Our target is an IRF tryptophan pentad repeat domain-containing protein from Annelida, possibly a single domain of it: MLLRPWLELHLETGDVPGLEWVDRSRSMFRILWKHRSKGNWTSLHGAVFVEWAKNTGRYSDNMDSRPNYAHLKTRLRCAINKAPDIEEVESLTNMRAYEPFKVYKFLPKPG

Our starting binder is a nanobody of 117 residues: QVQLAESGGGLVQPGGSLRLSCSASGGIDDFAAMGWYRQAPGKQRELVASIFDYGGPLTNYADSVKGRFTISRDNVEKRVYLEMNNLKPEDTAVYYCNAVSRAGEYWGQGTQVTVSS

The two are predicted to dock like this:
């Protein structure tokens, strides 16, 4: 599944921890963005990166080792950066919060 | 056209309290977030507090105001508030209401808060 359809599906279903709408018009969303080394990190903070990796065939639940969350996070960040219809809302992003997060918006589709 | 209007500023003694209010005209139902910034003379504008509209209340506070200030919304009156308690002279600034939607970012004109003996 391509990135924007994938995001819209999971935002609508609410089935991925750390991926949530932030406005009632459903144009802006946030992604939890906590570093693995933080003392209050849990597997819920990595859920969105794992689920994206599963969507792209880059992850399997039957692996014997812990996921490389830094690589999974980088893959999602790169996918978003390449997306022409998704922008970060830097004024709302807060990497210094107790639960760090980034905020993004969907740009209007043409016509 | 979105317009933001602040009220509730004034002169207060150290240790005192104030409640700032912000009203939006032009449809506040579309704002993903509202917040309060402040600017003291000779300093850059800084975030004081922000609150998201959806997904449960997510609030953010500057470290210098945590435990003293509370941001909230009144959905009936369609207002955003900043309750400021235990005010200190370093809280003296112009306080600006801010709102963010998919269309853009909006600012109020500011309200002066002065904390002095």
């Amino acid at each position: 599944m391509l990135l924007r359809p994938w995001l819209e599906l999971h935002l609508e279903t609410g089935d991925v921890p750390g991926l949530e709408w932030v406005d009632r018009s459903r144009s802006m969303f946030r992604i939890l963005w906590k570093h693995r080394s933080k003392g209050n990190w849990t597997s819920l903070h990595g859920a969105v990166f794992v689920e994206w990796a599963k969507n792209t065939g880059r992850y399997s639940d039957n692996m014997d080792s812990r996921p490389n969350y830094a690589h999974l996070k980088t893959r999602l960040r790169c996918a978003i950066n390449k997306a022409p219809d998704i922008e970060e809302v830097e004024s709302l992003t807060n990497m210094r919060a107790y639960e760090p997060f980034k905020v993004y918006k969907f740009l209007p589709k043409p016509g | 056209q979105v317009q933001l209007a602040e009220s509730g500023g004034g002169l207060v003694q150290p240790g005192g309290s104030l409640r700032l209010s912000c009203s939006a005209s032009g449809g506040i139902d579309d704002f993903a977030a509202m917040g309060w910034y402040r600017q003291a003379p000779g300093k850059q504008r800084e975030l004081v507090a922000s609150i998201f509209d959806y997904g449960g209340p997510l609030t953010n506070y500057a470290d210098s105001v945590k435990g003293r200030f509370t941001i909230s919304r009144d959905n009936v009156e369609k207002r955003v508030y900043l309750e400021m308690n235990n005010l200190k002279p370093e809280d003296t600034a112009v306080y600006y209401c801010n709102a963010v939607s998919r269309a853009g970012e909006y600012w109020g004109q500011g309200t002066q808060v002065t904390v002095s003996s």

The site combines strands and loops. The target offers nonpolar side chains at Val22, Met28, Leu92, Phe101 and Val103, and charges at Glu20, Asp23, Arg24 and Arg30. In the nanobody's CDR2, Phe52 rests on the nonpolar group, Asp53 pairs with target Arg24, and Tyr54 lies along target Trp21 to Asp23. CDR1 and CDR3 also touch the site.

Residues are numbered sequentially along each chain, with no antibody scheme. Every structure and binding effect here is a computational prediction, and none has been measured.

We begin by changing the binder's phenylalanine 52 to tyrosine, and computed binding goes down. Phe52 sits against target Val22, Leu92, Phe101 and Val103, where an added hydroxyl may be costly to bury. The variant has no reliable modelled placement, so we cannot inspect its contacts.

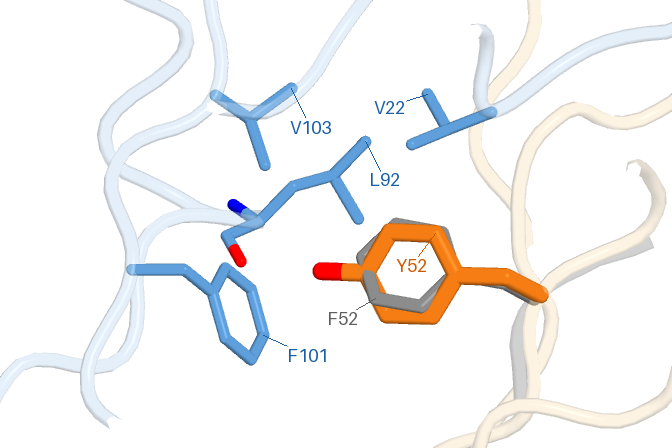
Phenylalanine 52 to tyrosine, with the old side chain gray, the new one orange, and target Val22, Leu92, Phe101 and Val103 blue. Here and below, any dashes link polar atoms that lie close in one sampled model; the text follows the consensus of the predictions, so the two can differ.

Next come tyrosine 54 to phenylalanine in CDR2 and arginine 102 to serine in CDR3, which together are expected to enhance affinity. Phe54 keeps the old ring's contacts, adds target Arg24 and forms a backbone hydrogen bond with target Val22. Arg102 leaned on target Ser27, which serine only grazes. Binder Asp30 also gains a hydrogen bond to target Ser25. We cannot divide the credit, and both mutations enter the current lead.

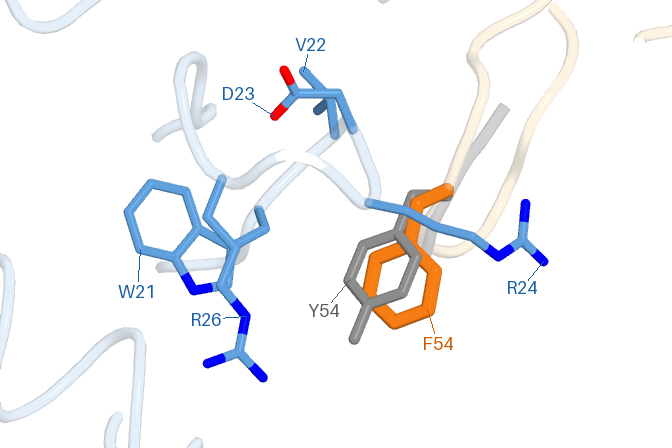
Tyrosine 54 to phenylalanine, beside target Trp21, Val22, Asp23 and Arg24.

Phenylalanine 52 to valine, with proline 57 to alanine, comes out far behind in the prediction. No dependable complex emerges. Valine may be too short to fill the ring's space, while alanine may loosen the CDR2 backbone where it hydrogen-bonds to target Arg30.

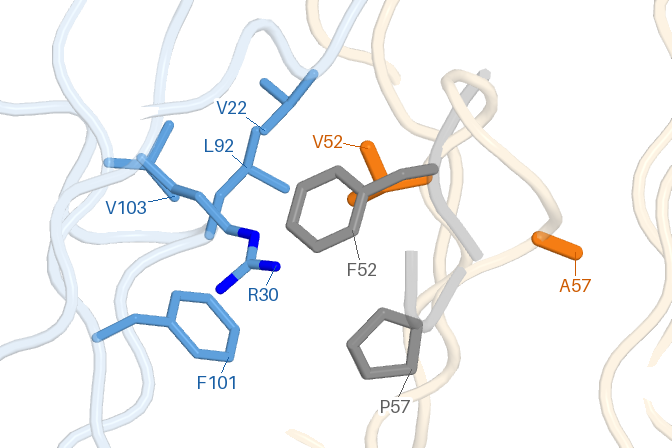
Phenylalanine 52 to valine and proline 57 to alanine, with target Val22, Arg30, Leu92 and Phe101.

With aspartate 53 to serine and proline 57 to glutamine, the modelled interaction gets weaker. Serine gives up the salt bridge and hydrogen bonds to target Arg24, and position 57 lets go of target Arg30. Either loss could matter, since both tie CDR2 to the target's arginines.

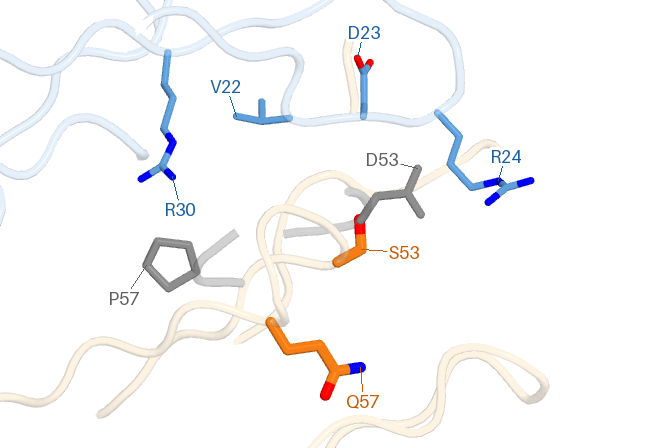
Aspartate 53 to serine and proline 57 to glutamine, near target Val22, Asp23, Arg24 and Arg30.

In CDR1, alanine 32 to glutamine is computed to be strongly unfavorable. The alanine's methyl group tucks against target Asp23 and Met28. The variant cannot be placed with confidence, but a longer side chain may well lack room.

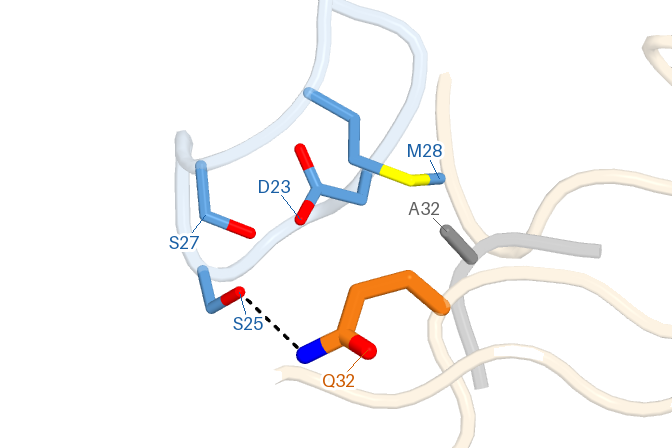
Alanine 32 to glutamine, beside target Asp23, Ser25, Ser27 and Met28.

In CDR3, glutamate 105 to arginine sends computed binding sharply down. Glu105 hydrogen-bonds to target Ser91, and arginine replaces that acceptor with a longer donor of opposite charge. This plausibly breaks the link, though we have no trustworthy structure to check.

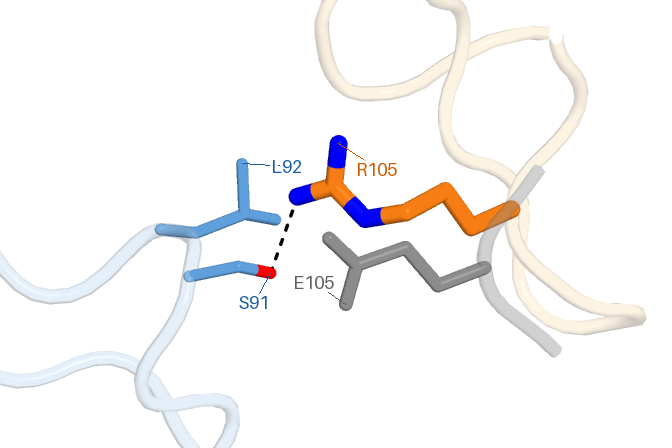
Glutamate 105 to arginine, near target Ser91 and Leu92.

Alanine 32 to tyrosine is expected to reduce affinity greatly. The nanobody again finds no clear position. A flexible amide and an aromatic ring now give the same result, which suggests that space beside target Asp23 and Met28 is tight.

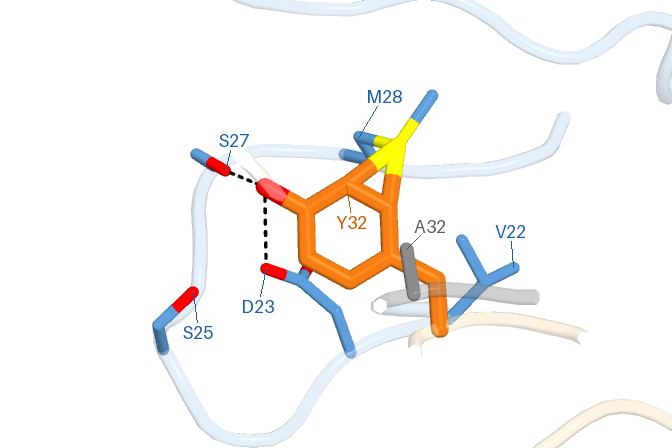
Alanine 32 to tyrosine, with target Val22, Asp23 and Met28.

Pairing phenylalanine 52 to leucine with serine 102 to glutamine makes the modelled interaction much weaker. The new contacts are uncertain. Leucine is nonpolar but lacks the flat face that Phe52 offers the target, and glutamine adds bulk where serine only brushes the surface. Either could be responsible.

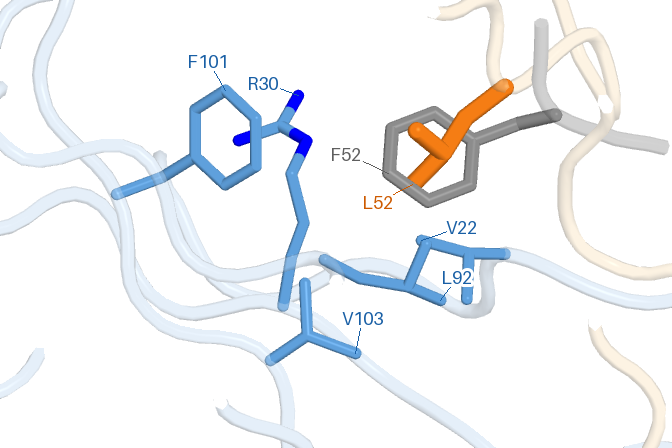
Phenylalanine 52 to leucine, among target Val22, Leu92, Phe101 and Val103.

Now take aspartate 29 to glutamate in CDR1 and glycine 55 to proline in CDR2. Computed binding goes up. Neither residue at 29 holds a lasting contact, whereas Pro55 settles against target Glu20, which glycine hardly reached. Proline may also stiffen the loop. Other contacts shift, with binder Asp30 gaining target Arg24 and binder Phe52 losing target Val103. Neither mutation is tested alone, and the current lead takes both.

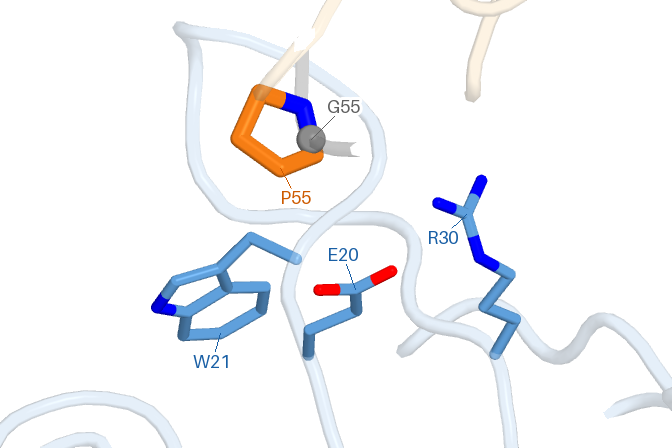
Glycine 55 to proline, beside target Glu20, Trp21 and Arg30.

Leucine 58 to glutamine, in CDR2, falls far behind in the prediction. Glutamine gains a hydrogen bond to target Arg30 but gives up leucine's packing against target Phe101, and binder Asp30 loses its hold on target Arg24. The new polar bond apparently cannot repay those losses.

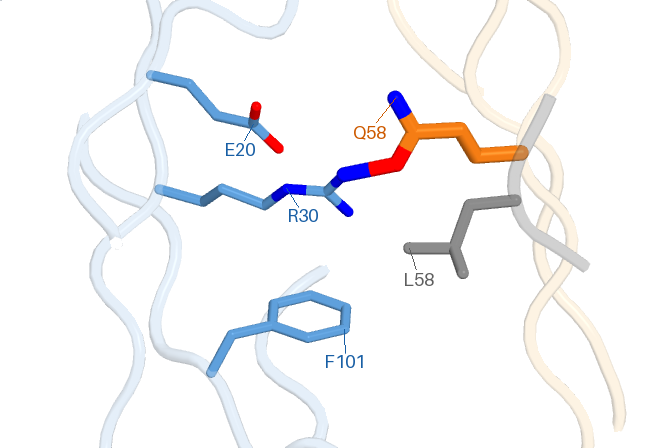
Leucine 58 to glutamine, with target Glu20, Arg30 and Phe101.

Proline 55 to histidine is computed to be highly unfavorable. No convincing arrangement of the two proteins appears. Histidine frees the backbone and brings a larger ring to the spot where proline meets target Glu20, and either change might unsettle the loop.

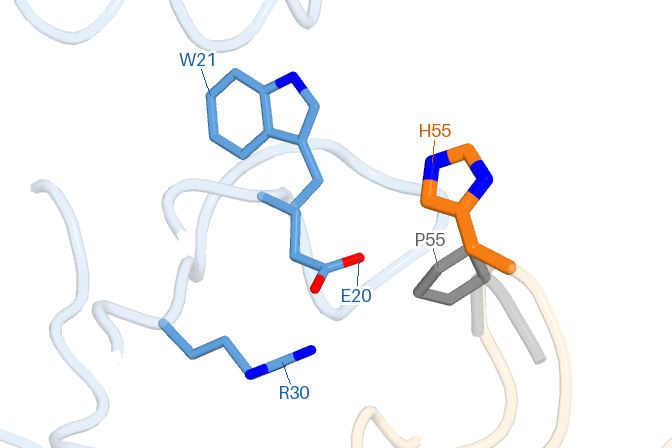
Proline 55 to histidine, near target Glu20, Trp21 and Arg30.

With proline 55 to aspartate, computed binding drops steeply. The placement is again unresolved. Repulsion from target Glu20 is possible, but histidine fares badly too, so losing proline's shape is the simpler shared explanation.

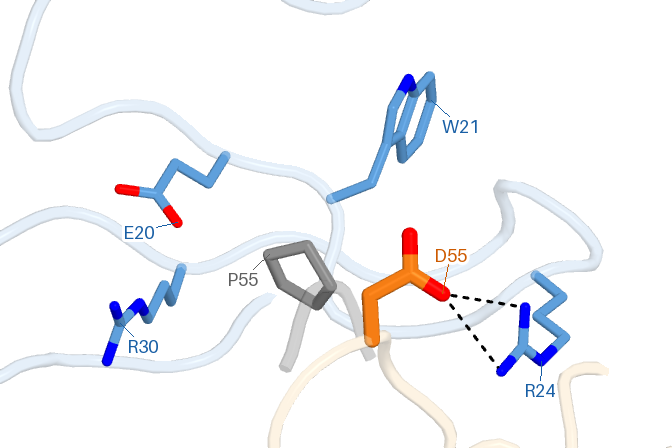
Proline 55 to aspartate, near target Glu20, Trp21, Arg24 and Arg30.

Aspartate 30 to phenylalanine in CDR1, together with serine 102 to tyrosine, is expected to reduce affinity severely. Phe30 still touches target Arg24 but loses the hydrogen bonds to target Arg24 and Ser25. Tyr102 reaches target Phe106, packing there and bonding to its backbone, yet gives up serine's hydrogen bonds to target Ser27 and Lys105. The large rings seem a poor trade for those polar links.

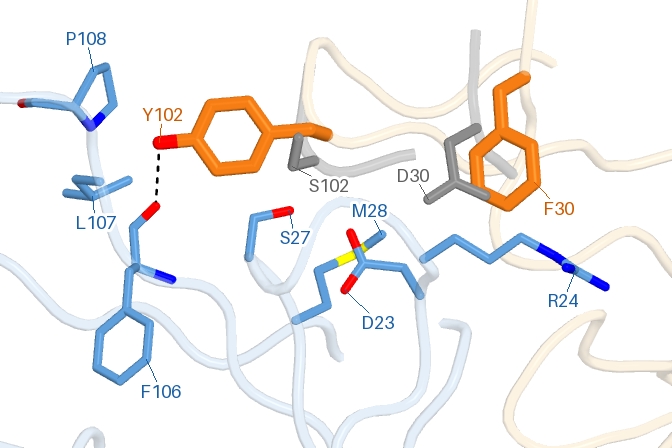
Serine 102 to tyrosine and aspartate 30 to phenylalanine, with target Arg24, Ser27, Met28 and Phe106.

When we combine phenylalanine 54 to tyrosine with valine 100 to tryptophan in CDR3, the modelled interaction gets far weaker. There is no reliable complex to examine. The first mutation restores a hydroxyl removed earlier, and the second may crowd target Leu92, where the compact valine rests.

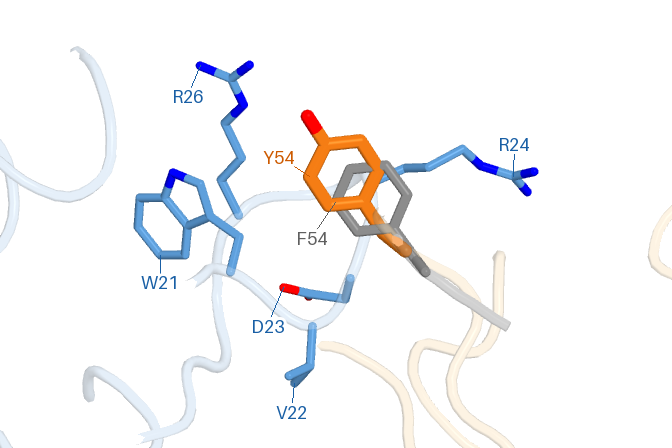
Phenylalanine 54 to tyrosine, along target Trp21, Val22, Asp23 and Arg24.

The variant carrying proline 55 to leucine and valine 100 to threonine comes out far behind in the prediction. Its geometry is uncertain too. Threonine brings a hydroxyl toward the target's nonpolar Leu92, but replacing proline could account for the result by itself.

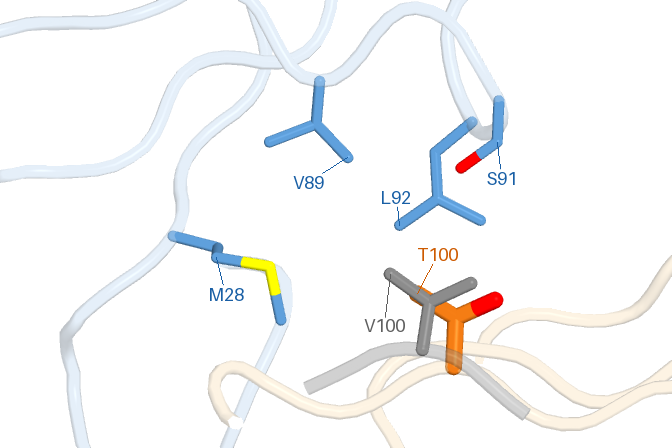
Valine 100 to threonine, near target Met28, Val89, Ser91 and Leu92.

Back in CDR1, alanine 33 to asparagine is computed to be favorable. Both side chains lie against target Leu92, so the contacts do not explain the gain. Asn33 joins the current lead.

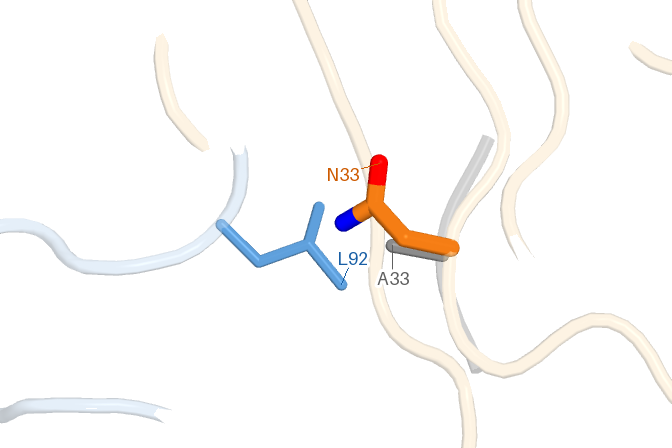
Alanine 33 to asparagine, beside target Leu92.

Glycine 56 to arginine, in CDR2, makes the modelled interaction stronger. Glycine had no stable contact, while arginine reaches target Glu20 and forms a salt bridge. It also approaches the positive charge of target Arg30, but the attraction apparently outweighs that cost. We carry Arg56 forward.

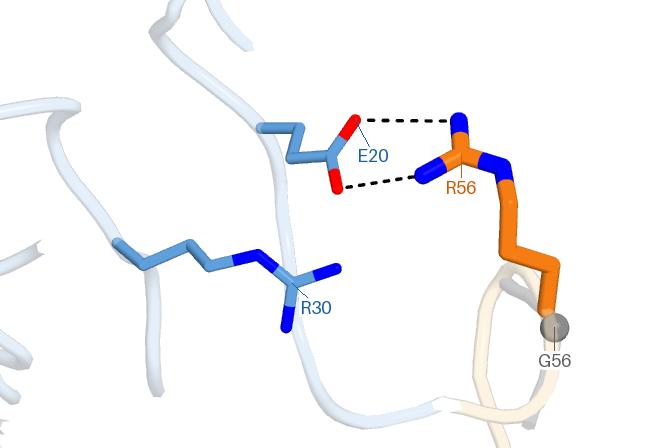
Glycine 56 to arginine, with target Glu20 and Arg30.

With phenylalanine 54 to glutamate, computed binding falls a long way. The ring covered target Trp21 through Arg24, whereas glutamate merely skims Arg24. Binder Asp30 gains a salt bridge to that arginine but loses its bonds to the target's backbone. This position seems to need broad packing more than charge.

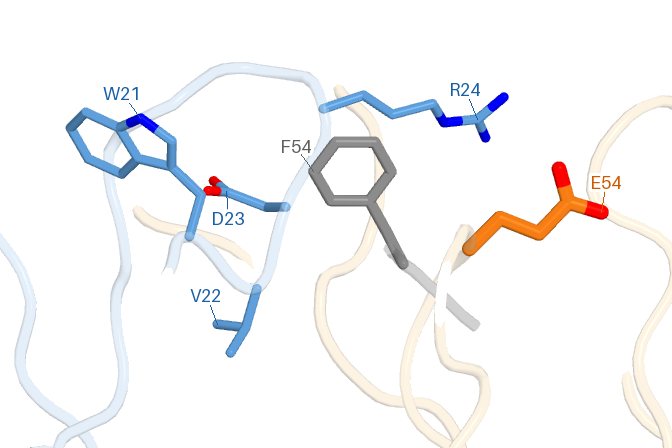
Phenylalanine 54 to glutamate, along target Trp21, Val22, Asp23 and Arg24.

Aspartate 53 to serine, combined with proline 55 to glutamine, is expected to reduce affinity greatly. Serine rests on target Val22 but forfeits the salt bridge to target Arg24, and glutamine makes only glancing contact with target Glu20 and Trp21. Two CDR2 contacts suffer at once, and we cannot separate their effects.

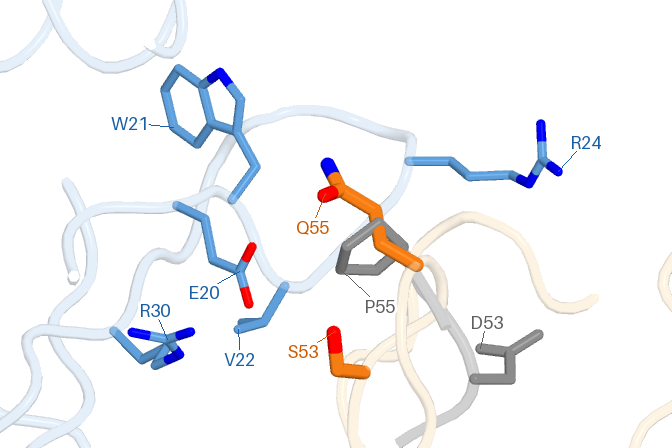
Proline 55 to glutamine and aspartate 53 to serine, with target Glu20, Trp21, Val22 and Arg24.

The current lead is therefore our best design overall: QVQLAESGGGLVQPGGSLRLSCSASGGIEDFANMGWYRQAPGKQRELVASIFDFPRPLTNYADSVKGRFTISRDNVEKRVYLEMNNLKPEDTAVYYCNAVSSAGEYWGQGTQVTVSS

It carries aspartate 29 to glutamate, alanine 33 to asparagine, tyrosine 54 to phenylalanine, glycine 55 to proline, glycine 56 to arginine and arginine 102 to serine. It comes out far ahead of the start in the prediction, and its interface is modelled with confidence.

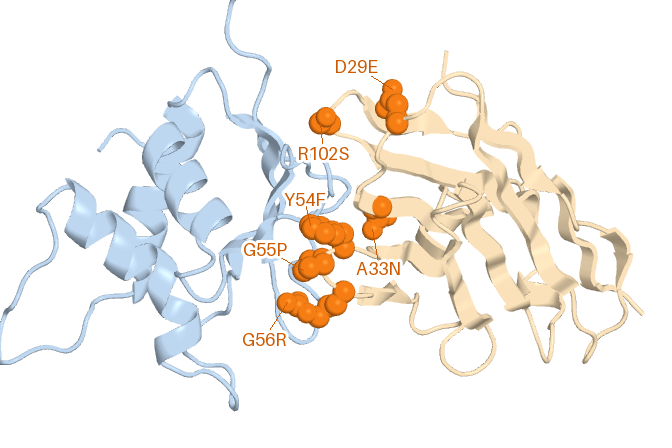
The whole final complex, with the target pale blue, the binder pale orange and the mutated side chains as orange spheres.

So what does this target want? The predictions favor an interface carried by CDR2. That means Phe52 on target Val22, Leu92 and Phe101, Phe54 along target Trp21 to Arg24, and a nonpolar Leu58 against target Phe101. They also favor a rigid Pro55 and complementary charges, with Asp53 facing target Arg24 and Arg56 facing target Glu20.

Around that core, the predictions favor a small Ala32, an asparagine at 33, and Glu105 bonding to target Ser91. They support keeping the hydrogen-bonding Asp30 and Ser102 and the compact Val100 as well, though those positions change only in pairs. They weigh against bulk at binder position 32, a hydroxyl on the ring at 52, polar replacements for the packing residues at 54 and 58, a reversed charge at 105, and every tested replacement for Pro55.